User: The target is the CueR domain protein, a MerR-family transcriptional regulator from Dehalococcoides mccartyi.

Target sequence: MDTTQLRIGEIAKIVGVSQRTIRYYEEEGLIKPASVISTGMRLYTEKEVSRLRFINRLRLLGLSIESIKITLGVDKPKPSCKKEAMQRSLNALEVAQQKIEEQVELFNKLKKDNEVALASVKQCVDCLKTSCEDCPQKKHLP

Starting minibinder: SLIEAAKQFLLLFVDLAKMYGSDPVTKVVEKRVKKAIDELENAPLSDKEMKRLARKVLKFVAKILEKDAEEAEEESN

The predicted pose of the binder on its target:
């Protein structure tokens, strides 16, 4: 529907990223301009803006550029239809969800380990022993 | 935060609809995502409830976008 063509500075403002970031994503094959005019100026449409926003949001959720390239199939043959292209993007969402779940699990493990360490420190403070060499809680301390 | 990460995840569906969907379908997706974000912000959801909400929205968006794509292919024939 919208055929408005935008320059790199305009899409950078819309998405909230630097022009350097956009050039980097292009170098990695993650995005392409909609057209390049005879002067070399790159033009982008709303579809390219939406793809840029999608990729940037995956980055903010913790996916590496390499993971995004693999999931979207940047080095694979061009998708044969719109449904295949869309399925690759849906797969990227599943990868993003797994990444978030991994980060939650890591956080919960670190929280649990800290609770054990804190409990061990409290036990040592309450201990009447004169030496920590015999303390059974030493194995739980960092 | 986990709520902020969940909001960013839900916004990916809007991006996806804008990439592949028609304008009417994109607006439907935007409404559904806004409703899900409001649910996140206005209720203390457990990790399981947030995951279920995200999966529910994913199923809805995938289905509506697939149907939209099928209709577009039929029209181009």
């Amino acid at each position: 529907m919208d055929t408005t063509q935008l320059r790199i500075g305009e899409i950078a403002k819309i998405v909230g990223v630097s022009q350097r970031t956009i050039r980097y994503y292009e170098e990695e094959g993650l995005i392409k301009p909609a057209s390049v005019i005879s002067t070399g100026m790159r033009l982008y449409t709303e579809k390219e803006v939406s793809r840029l926003r999608f990729i940037n949001r995956l980055r903010l959720l913790g996916l590496s550029i390499e993971s995004i390239k693999i999931t979207l199939g940047v080095d694979k043959p061009k998708p044969s239809c719109k449904k295949e292209a869309m399925q690759r993007s849906l797969n990227a969402l599943e990868v993003a969800q797994q990444k978030i779940e991994e980060q939650v699990e890591l956080f919960n493990k670190l929280k649990k380990d800290n609770e054990v360490a804190l409990a061990s420190v409290k036990q040592c403070v309450d201990c009447l022993k004169t030496s920590c060499e015999d303390c059974p809680q030493k194995k739980h301390l960092p | 935060s986990l709520i902020e990460a969940a909001k960013q995840f839900l916004l990916l569906f809007v991006d996806l609809a804008k990439m592949y969907g028609s304008d009417p379908v994109t607006k439907v997706v935007e409404k559904r995502v806004k409703k899900a974000i409001d649910e996140l912000e206005n209720a203390p959801l457990s990790d399981k409830e947030m995951k279920r909400l995200a999966r529910k929205v994913l199923k809805f968006v995938a289905k509506i976008l697939e149907k939209d794509a099928e209709e577009a292919e039929e029209e181009s024939n």

Model: All structures and binding outcomes here are computed predictions, not measurements.

User: Evaluate Gln8→Asp with Leu16→Tyr in the binder's first helix: better, worse or equivalent?

Model: Far worse, as predicted. Asp8 trades a hydrogen bond to target Arg57 for a salt bridge but loses target Leu61. Tyr16 keeps leucine's contacts and hydrogen-bonds to the target's Met86 backbone, while binder Phe9 and Tyr20 lose contacts. The larger ring may crowd them, though either mutation could be responsible.

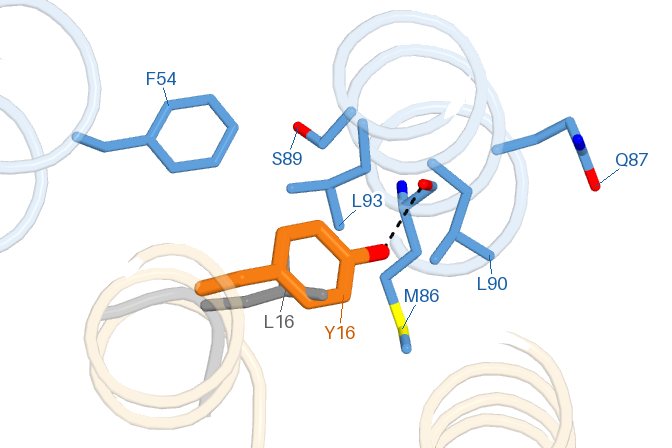
Leu16→Tyr near target Met86, Ser89, Leu90 and Leu93, with the old side chain gray, the new one orange and target residues blue. Here and below, any dashes link polar atoms that lie close in one sampled model; the text goes by what most predictions agree on, which may be fewer bonds.

User: What is your best estimate for Ala5→Met with Asp15→Ile?

Model: They greatly weaken binding, by this estimate. Met5 gains packing against target Ile100 and Gln103. Ile15 still meets target Arg53 and Phe54 but cannot form aspartate's salt bridge to Arg57. Leaving those arginines without an acidic partner is the likely cost.

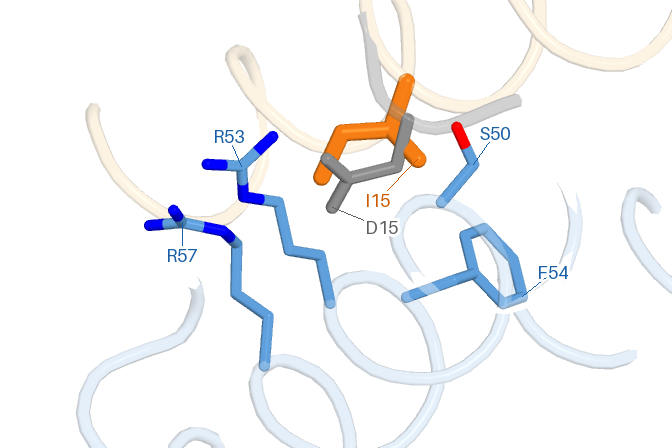
Asp15→Ile beside target Arg53, Phe54 and Arg57.

User: I only have budget for improvements. Does Tyr20→Leu with Ala62→Phe qualify?

Model: It doesn't; predicted binding goes down. Leu20 lacks the hydroxyl of tyrosine, and hydrogen bonds to target Ser89 and the Ala85 backbone disappear. Phe62, in the third helix, adds contact with target Met86, apparently without compensating.

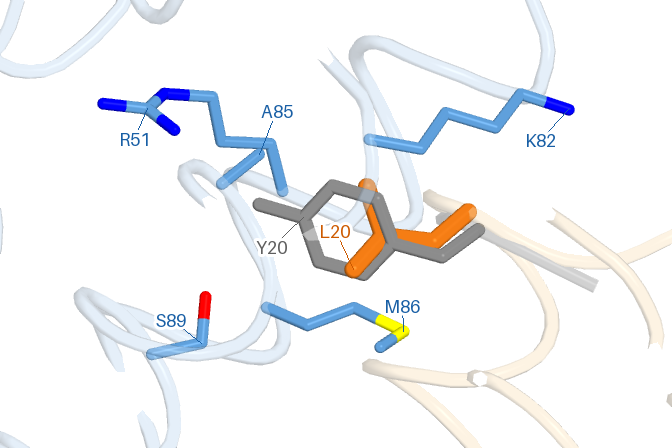
Tyr20→Leu near target Lys82, Ala85, Met86 and Ser89.

User: Claim: Phe9→Asp with Lys51→Arg beats the template, our best design so far. Agree?

Model: Disagree; it is modelled as far worse. Phe9 lies against target Leu93, Ala96, Gln97 and Ile100, whereas Asp9 only hydrogen-bonds to Gln97. Arg51 meets target Glu101 as lysine does, so putting a charge on that largely hydrophobic patch is the likelier problem.

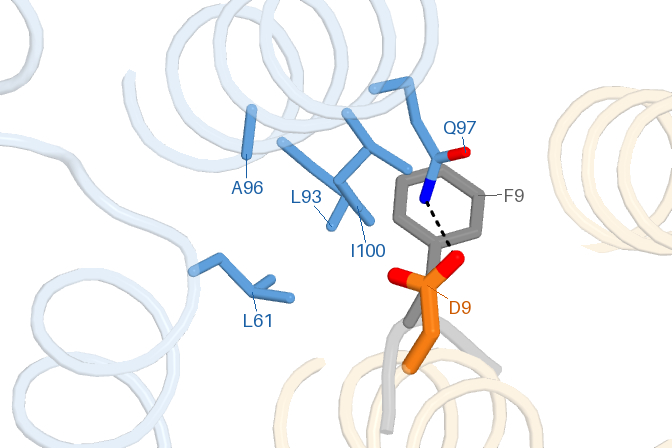
Phe9→Asp facing target Leu93, Ala96, Gln97 and Ile100.

User: Weaker or stronger: the binder with Asp15→Thr and Leu65→Lys?

Model: Much weaker, by prediction. The variant has no reliable modelled placement, so its contacts are unknown. It gives up the acid that pairs with target Arg57 and puts a charge where leucine meets target Met86; either could hurt.

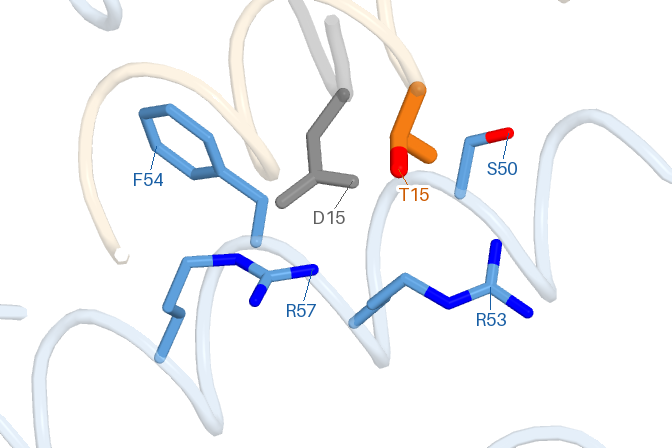
Asp15→Thr, laid onto the template's pose, near target Arg53, Phe54 and Arg57.

User: Evaluate Leu11→Ile with Leu12→Ile.

Model: A far worse binder, computationally. Ile11 still touches target Arg57. Ile12 keeps target Phe54, Arg57, Leu61 and Leu93 but loses the target's Leu58, and binder Gln8 and Leu16 also shed contacts. Branching near the backbone may fit this helix poorly, but the contacts hardly explain so large a drop.

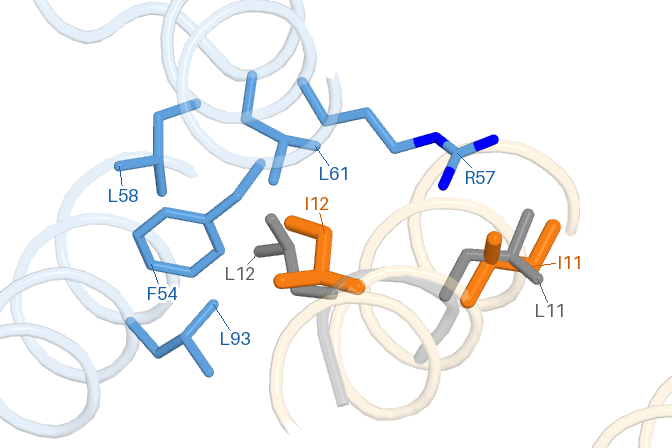
Leu11→Ile and Leu12→Ile near target Phe54, Arg57, Leu58 and Leu61.

User: Do Leu12→Ala and Leu58→Arg strengthen, weaken or preserve binding?

Model: They strengthen it, by this estimate, and both enter the template. Ala12 retains only target Phe54 and Leu93. Binder Leu58 merely grazes target Leu90, while Arg58 hydrogen-bonds to target Gln97. Binder Asp15 also gains a salt bridge to target Arg53. The smaller residue may let the helix settle differently, but the two effects can't be separated.

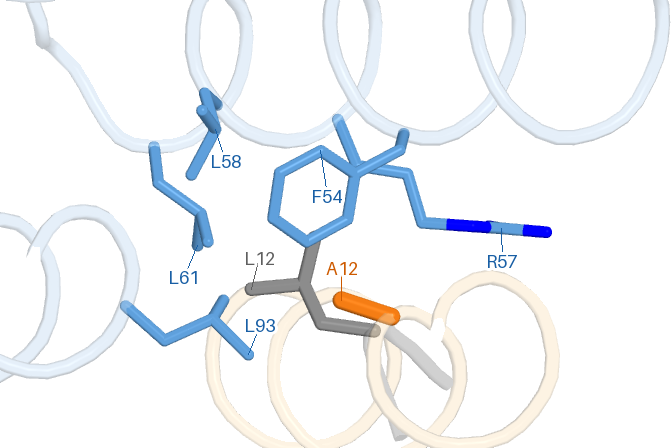
Leu12→Ala facing target Phe54, Arg57, Leu61 and Leu93.

User: Does Ala5→Gly with Glu66→Ile earn a place in my budget?

Model: It doesn't; predicted binding is flat. Gly5, like alanine, only brushes target Leu61 and Ile100. Ile66 adds target Lys83 to the Met86 contact, while binder Tyr20 loses packing against target Ser89. The template stays.

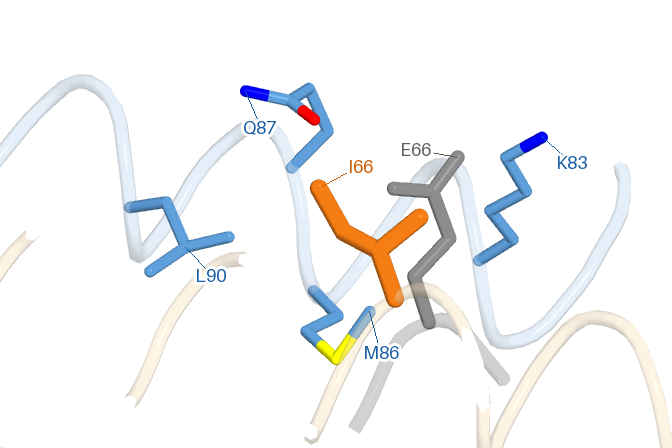
Glu66→Ile near target Lys83 and Met86.

User: Claim: Leu16→Val with Asp23→Pro binds better than the template.

Model: Disagree; the prediction is about equal. Val16 holds target Phe54 and Leu90 but loses Ser89, and binder Phe13 now reaches Leu90, perhaps making up for the shorter side chain. Position 23, in the second helix, has little target contact either way.

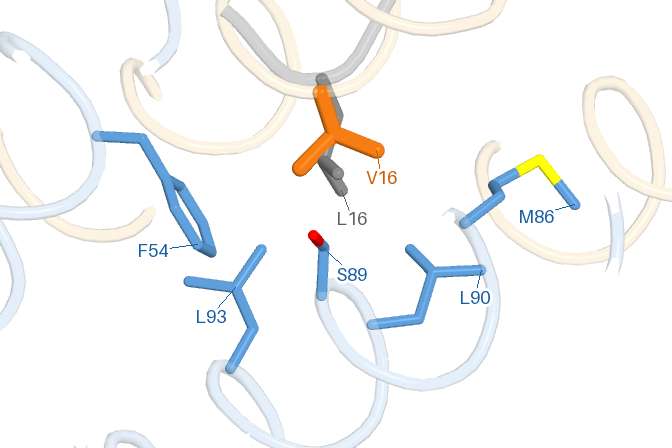
Leu16→Val near target Phe54, Ser89 and Leu90.

User: Weaker or stronger with Tyr20→Arg and Glu66→Leu?

Model: Neither, in the model. Arg20 keeps only target Met86, losing tyrosine's hydrogen bonds. Leu66 spreads across target Met86, Gln87 and Leu90, and binder Arg55 gains a salt bridge to target Glu101. These gains may offset the loss.

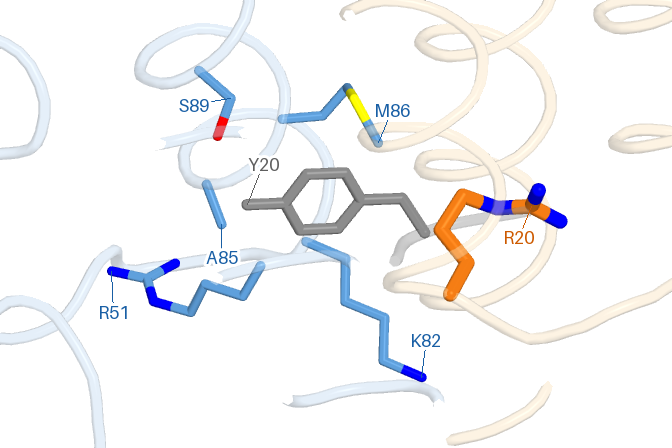
Tyr20→Arg near target Ala85, Met86 and Ser89.

User: Evaluate Leu16→Val with Thr26→Ile.

Model: Predicted to be equivalent. This time Val16 keeps target Phe54, Ser89 and Leu90, and neither residue at 26 engages the target consistently. A smaller hydrophobic side chain again seems tolerated at 16.

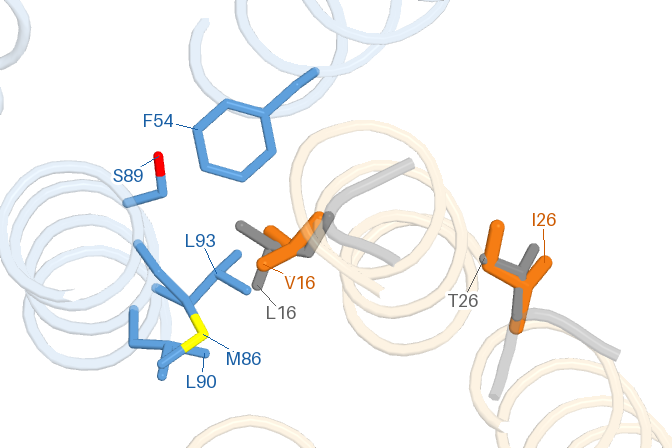
Leu16→Val and Thr26→Ile, with target Phe54, Ser89 and Leu90.

User: What is your estimate for Ala5→Thr with Lys51→Val?

Model: They strengthen predicted binding, and both join the template. Thr5 rests against target Ile100, which alanine only skims. Val51 keeps target Glu101 and adds Val104, while binder Phe9 regains target Ala96. Better coverage of this hydrophobic stretch plausibly outweighs a lost hydrogen bond between binder Asp47 and target Asn108, though neither mutation is isolated.

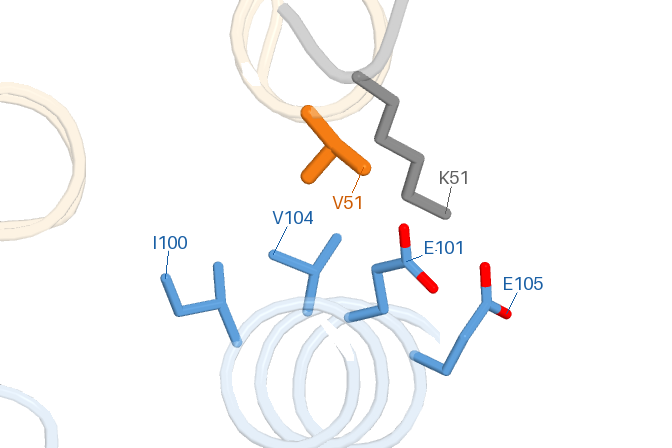
Lys51→Val near target Glu101 and Val104.

User: Does Lys35→Arg with Pro44→Gly qualify as an improvement?

Model: It doesn't; computed binding is level. Position 35 is in the second helix and 44 is in a loop, and neither has lasting target contact before or after.

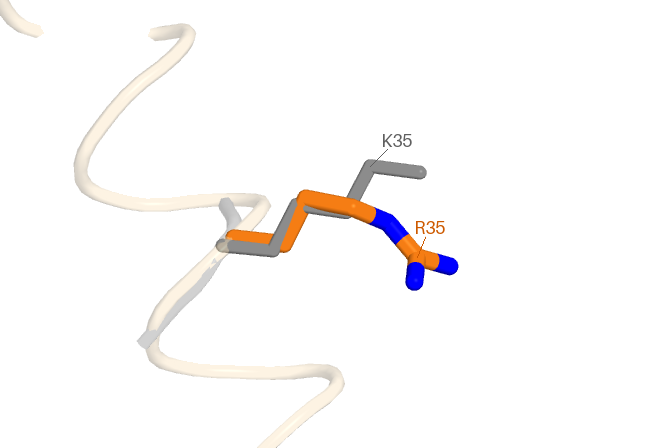
Lys35→Arg, with no target residue close enough to draw.

User: Claim: Asp15→Gln with Tyr20→Gln improves on the template.

Model: Disagree; it is expected to bind worse. Neutral Gln15 loses the salt bridges to target Arg53 and Arg57. Gln20 preserves hydrogen bonds to target Ala85 and Ser89 but covers less surface and loses Lys82. The missing charge fits the earlier results at 15, although both mutations may contribute.

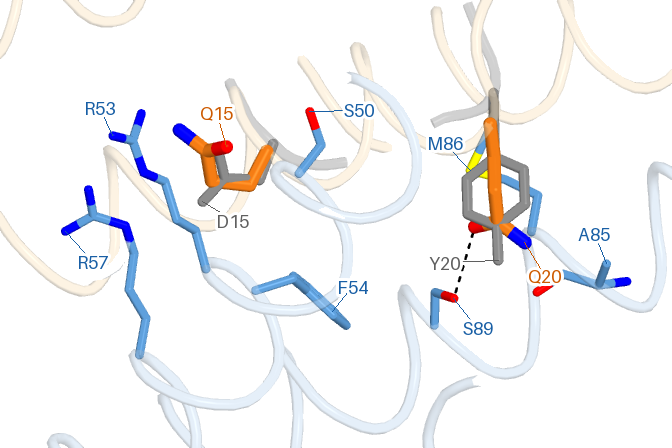
Asp15→Gln and Tyr20→Gln near target Arg53, Arg57, Ala85 and Ser89.

User: Weaker or stronger with Glu66→Leu and Glu70→Asp?

Model: Neither, by prediction. Leu66 meets target Lys83 and Leu90, where glutamate makes only glancing contacts, and Asp70 preserves the salt bridge to Lys83. Binder Leu16 loses target Phe54 and Ser89, possibly cancelling any gain.

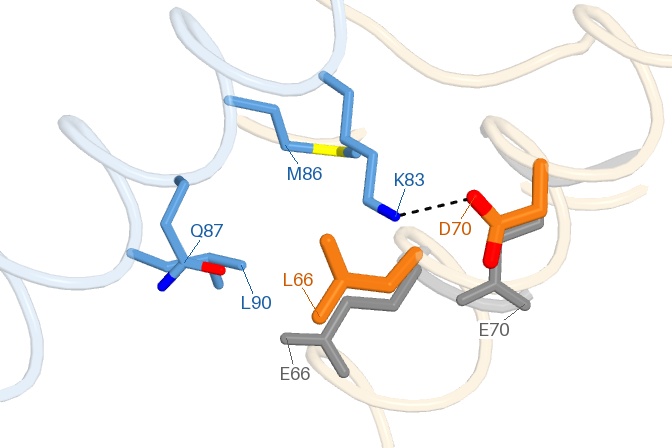
Glu66→Leu and Glu70→Asp near target Lys83 and Leu90.

User: Evaluate Phe9→Met with Glu70→Val.

Model: A worse binder, as modelled. Met9 keeps target Leu61, Ala96 and Gln97 but loses Leu93 and Ile100, suggesting that a flexible chain covers this patch less well than a ring. Val70 gives up the salt bridge to target Lys83, and binder Arg58 loses its hydrogen bond to target Gln97. Either mutation could explain the decline.

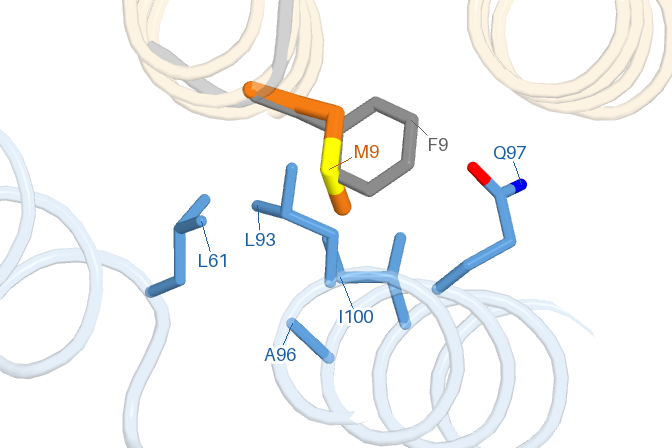
Phe9→Met facing target Leu61, Leu93, Gln97 and Ile100.

User: Which design is best overall?

Model: The template from round twelve, carrying Ala5→Thr, Leu12→Ala, Lys51→Val and Leu58→Arg. It has a confidently modelled interface and is predicted to bind far better than the start.

Its sequence: SLIETAKQFLLAFVDLAKMYGSDPVTKVVEKRVKKAIDELENAPLSDKEMVRLARKVRKFVAKILEKDAEEAEEESN

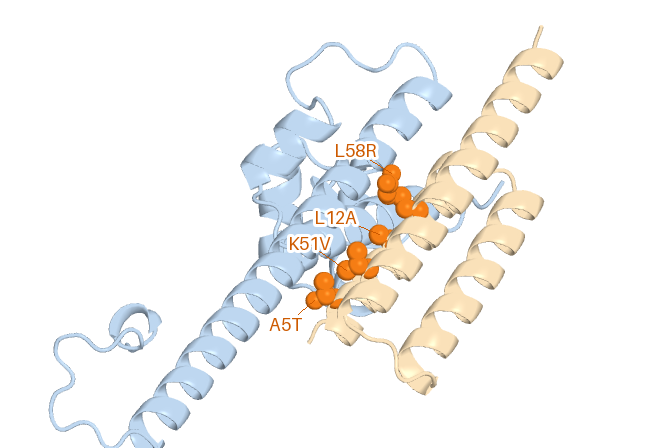
The final complex, with the target pale blue, the binder pale orange and side chains that differ from the start as orange spheres.

User: What does this target want from a binder?

Model: Every round pairs mutations, so preferences at single positions are inferences. In the first helix, the predictions favor an aromatic Phe9 against target Leu93 and Ile100, an acidic Asp15 beside target Arg53 and Arg57, and leucine or valine at 16 against target Phe54 and Leu90. Tyr20 supplies packing and hydrogen bonds around target Ala85 and Ser89, though arginine is tolerated there alongside Leu66.

They also favor a small Ala12 together with Arg58, which reaches target Gln97, and compact Thr5 with Val51 against target Ile100 and Val104. Either acid at 70 can pair with target Lys83.

They argue against removing the charge at 15 or the ring at 9, and more tentatively against tyrosine at 16, isoleucines at 11 and 12, or lysine at 65. Hydrophobic residues at 66 and mutations away from the interface bring no predicted gain.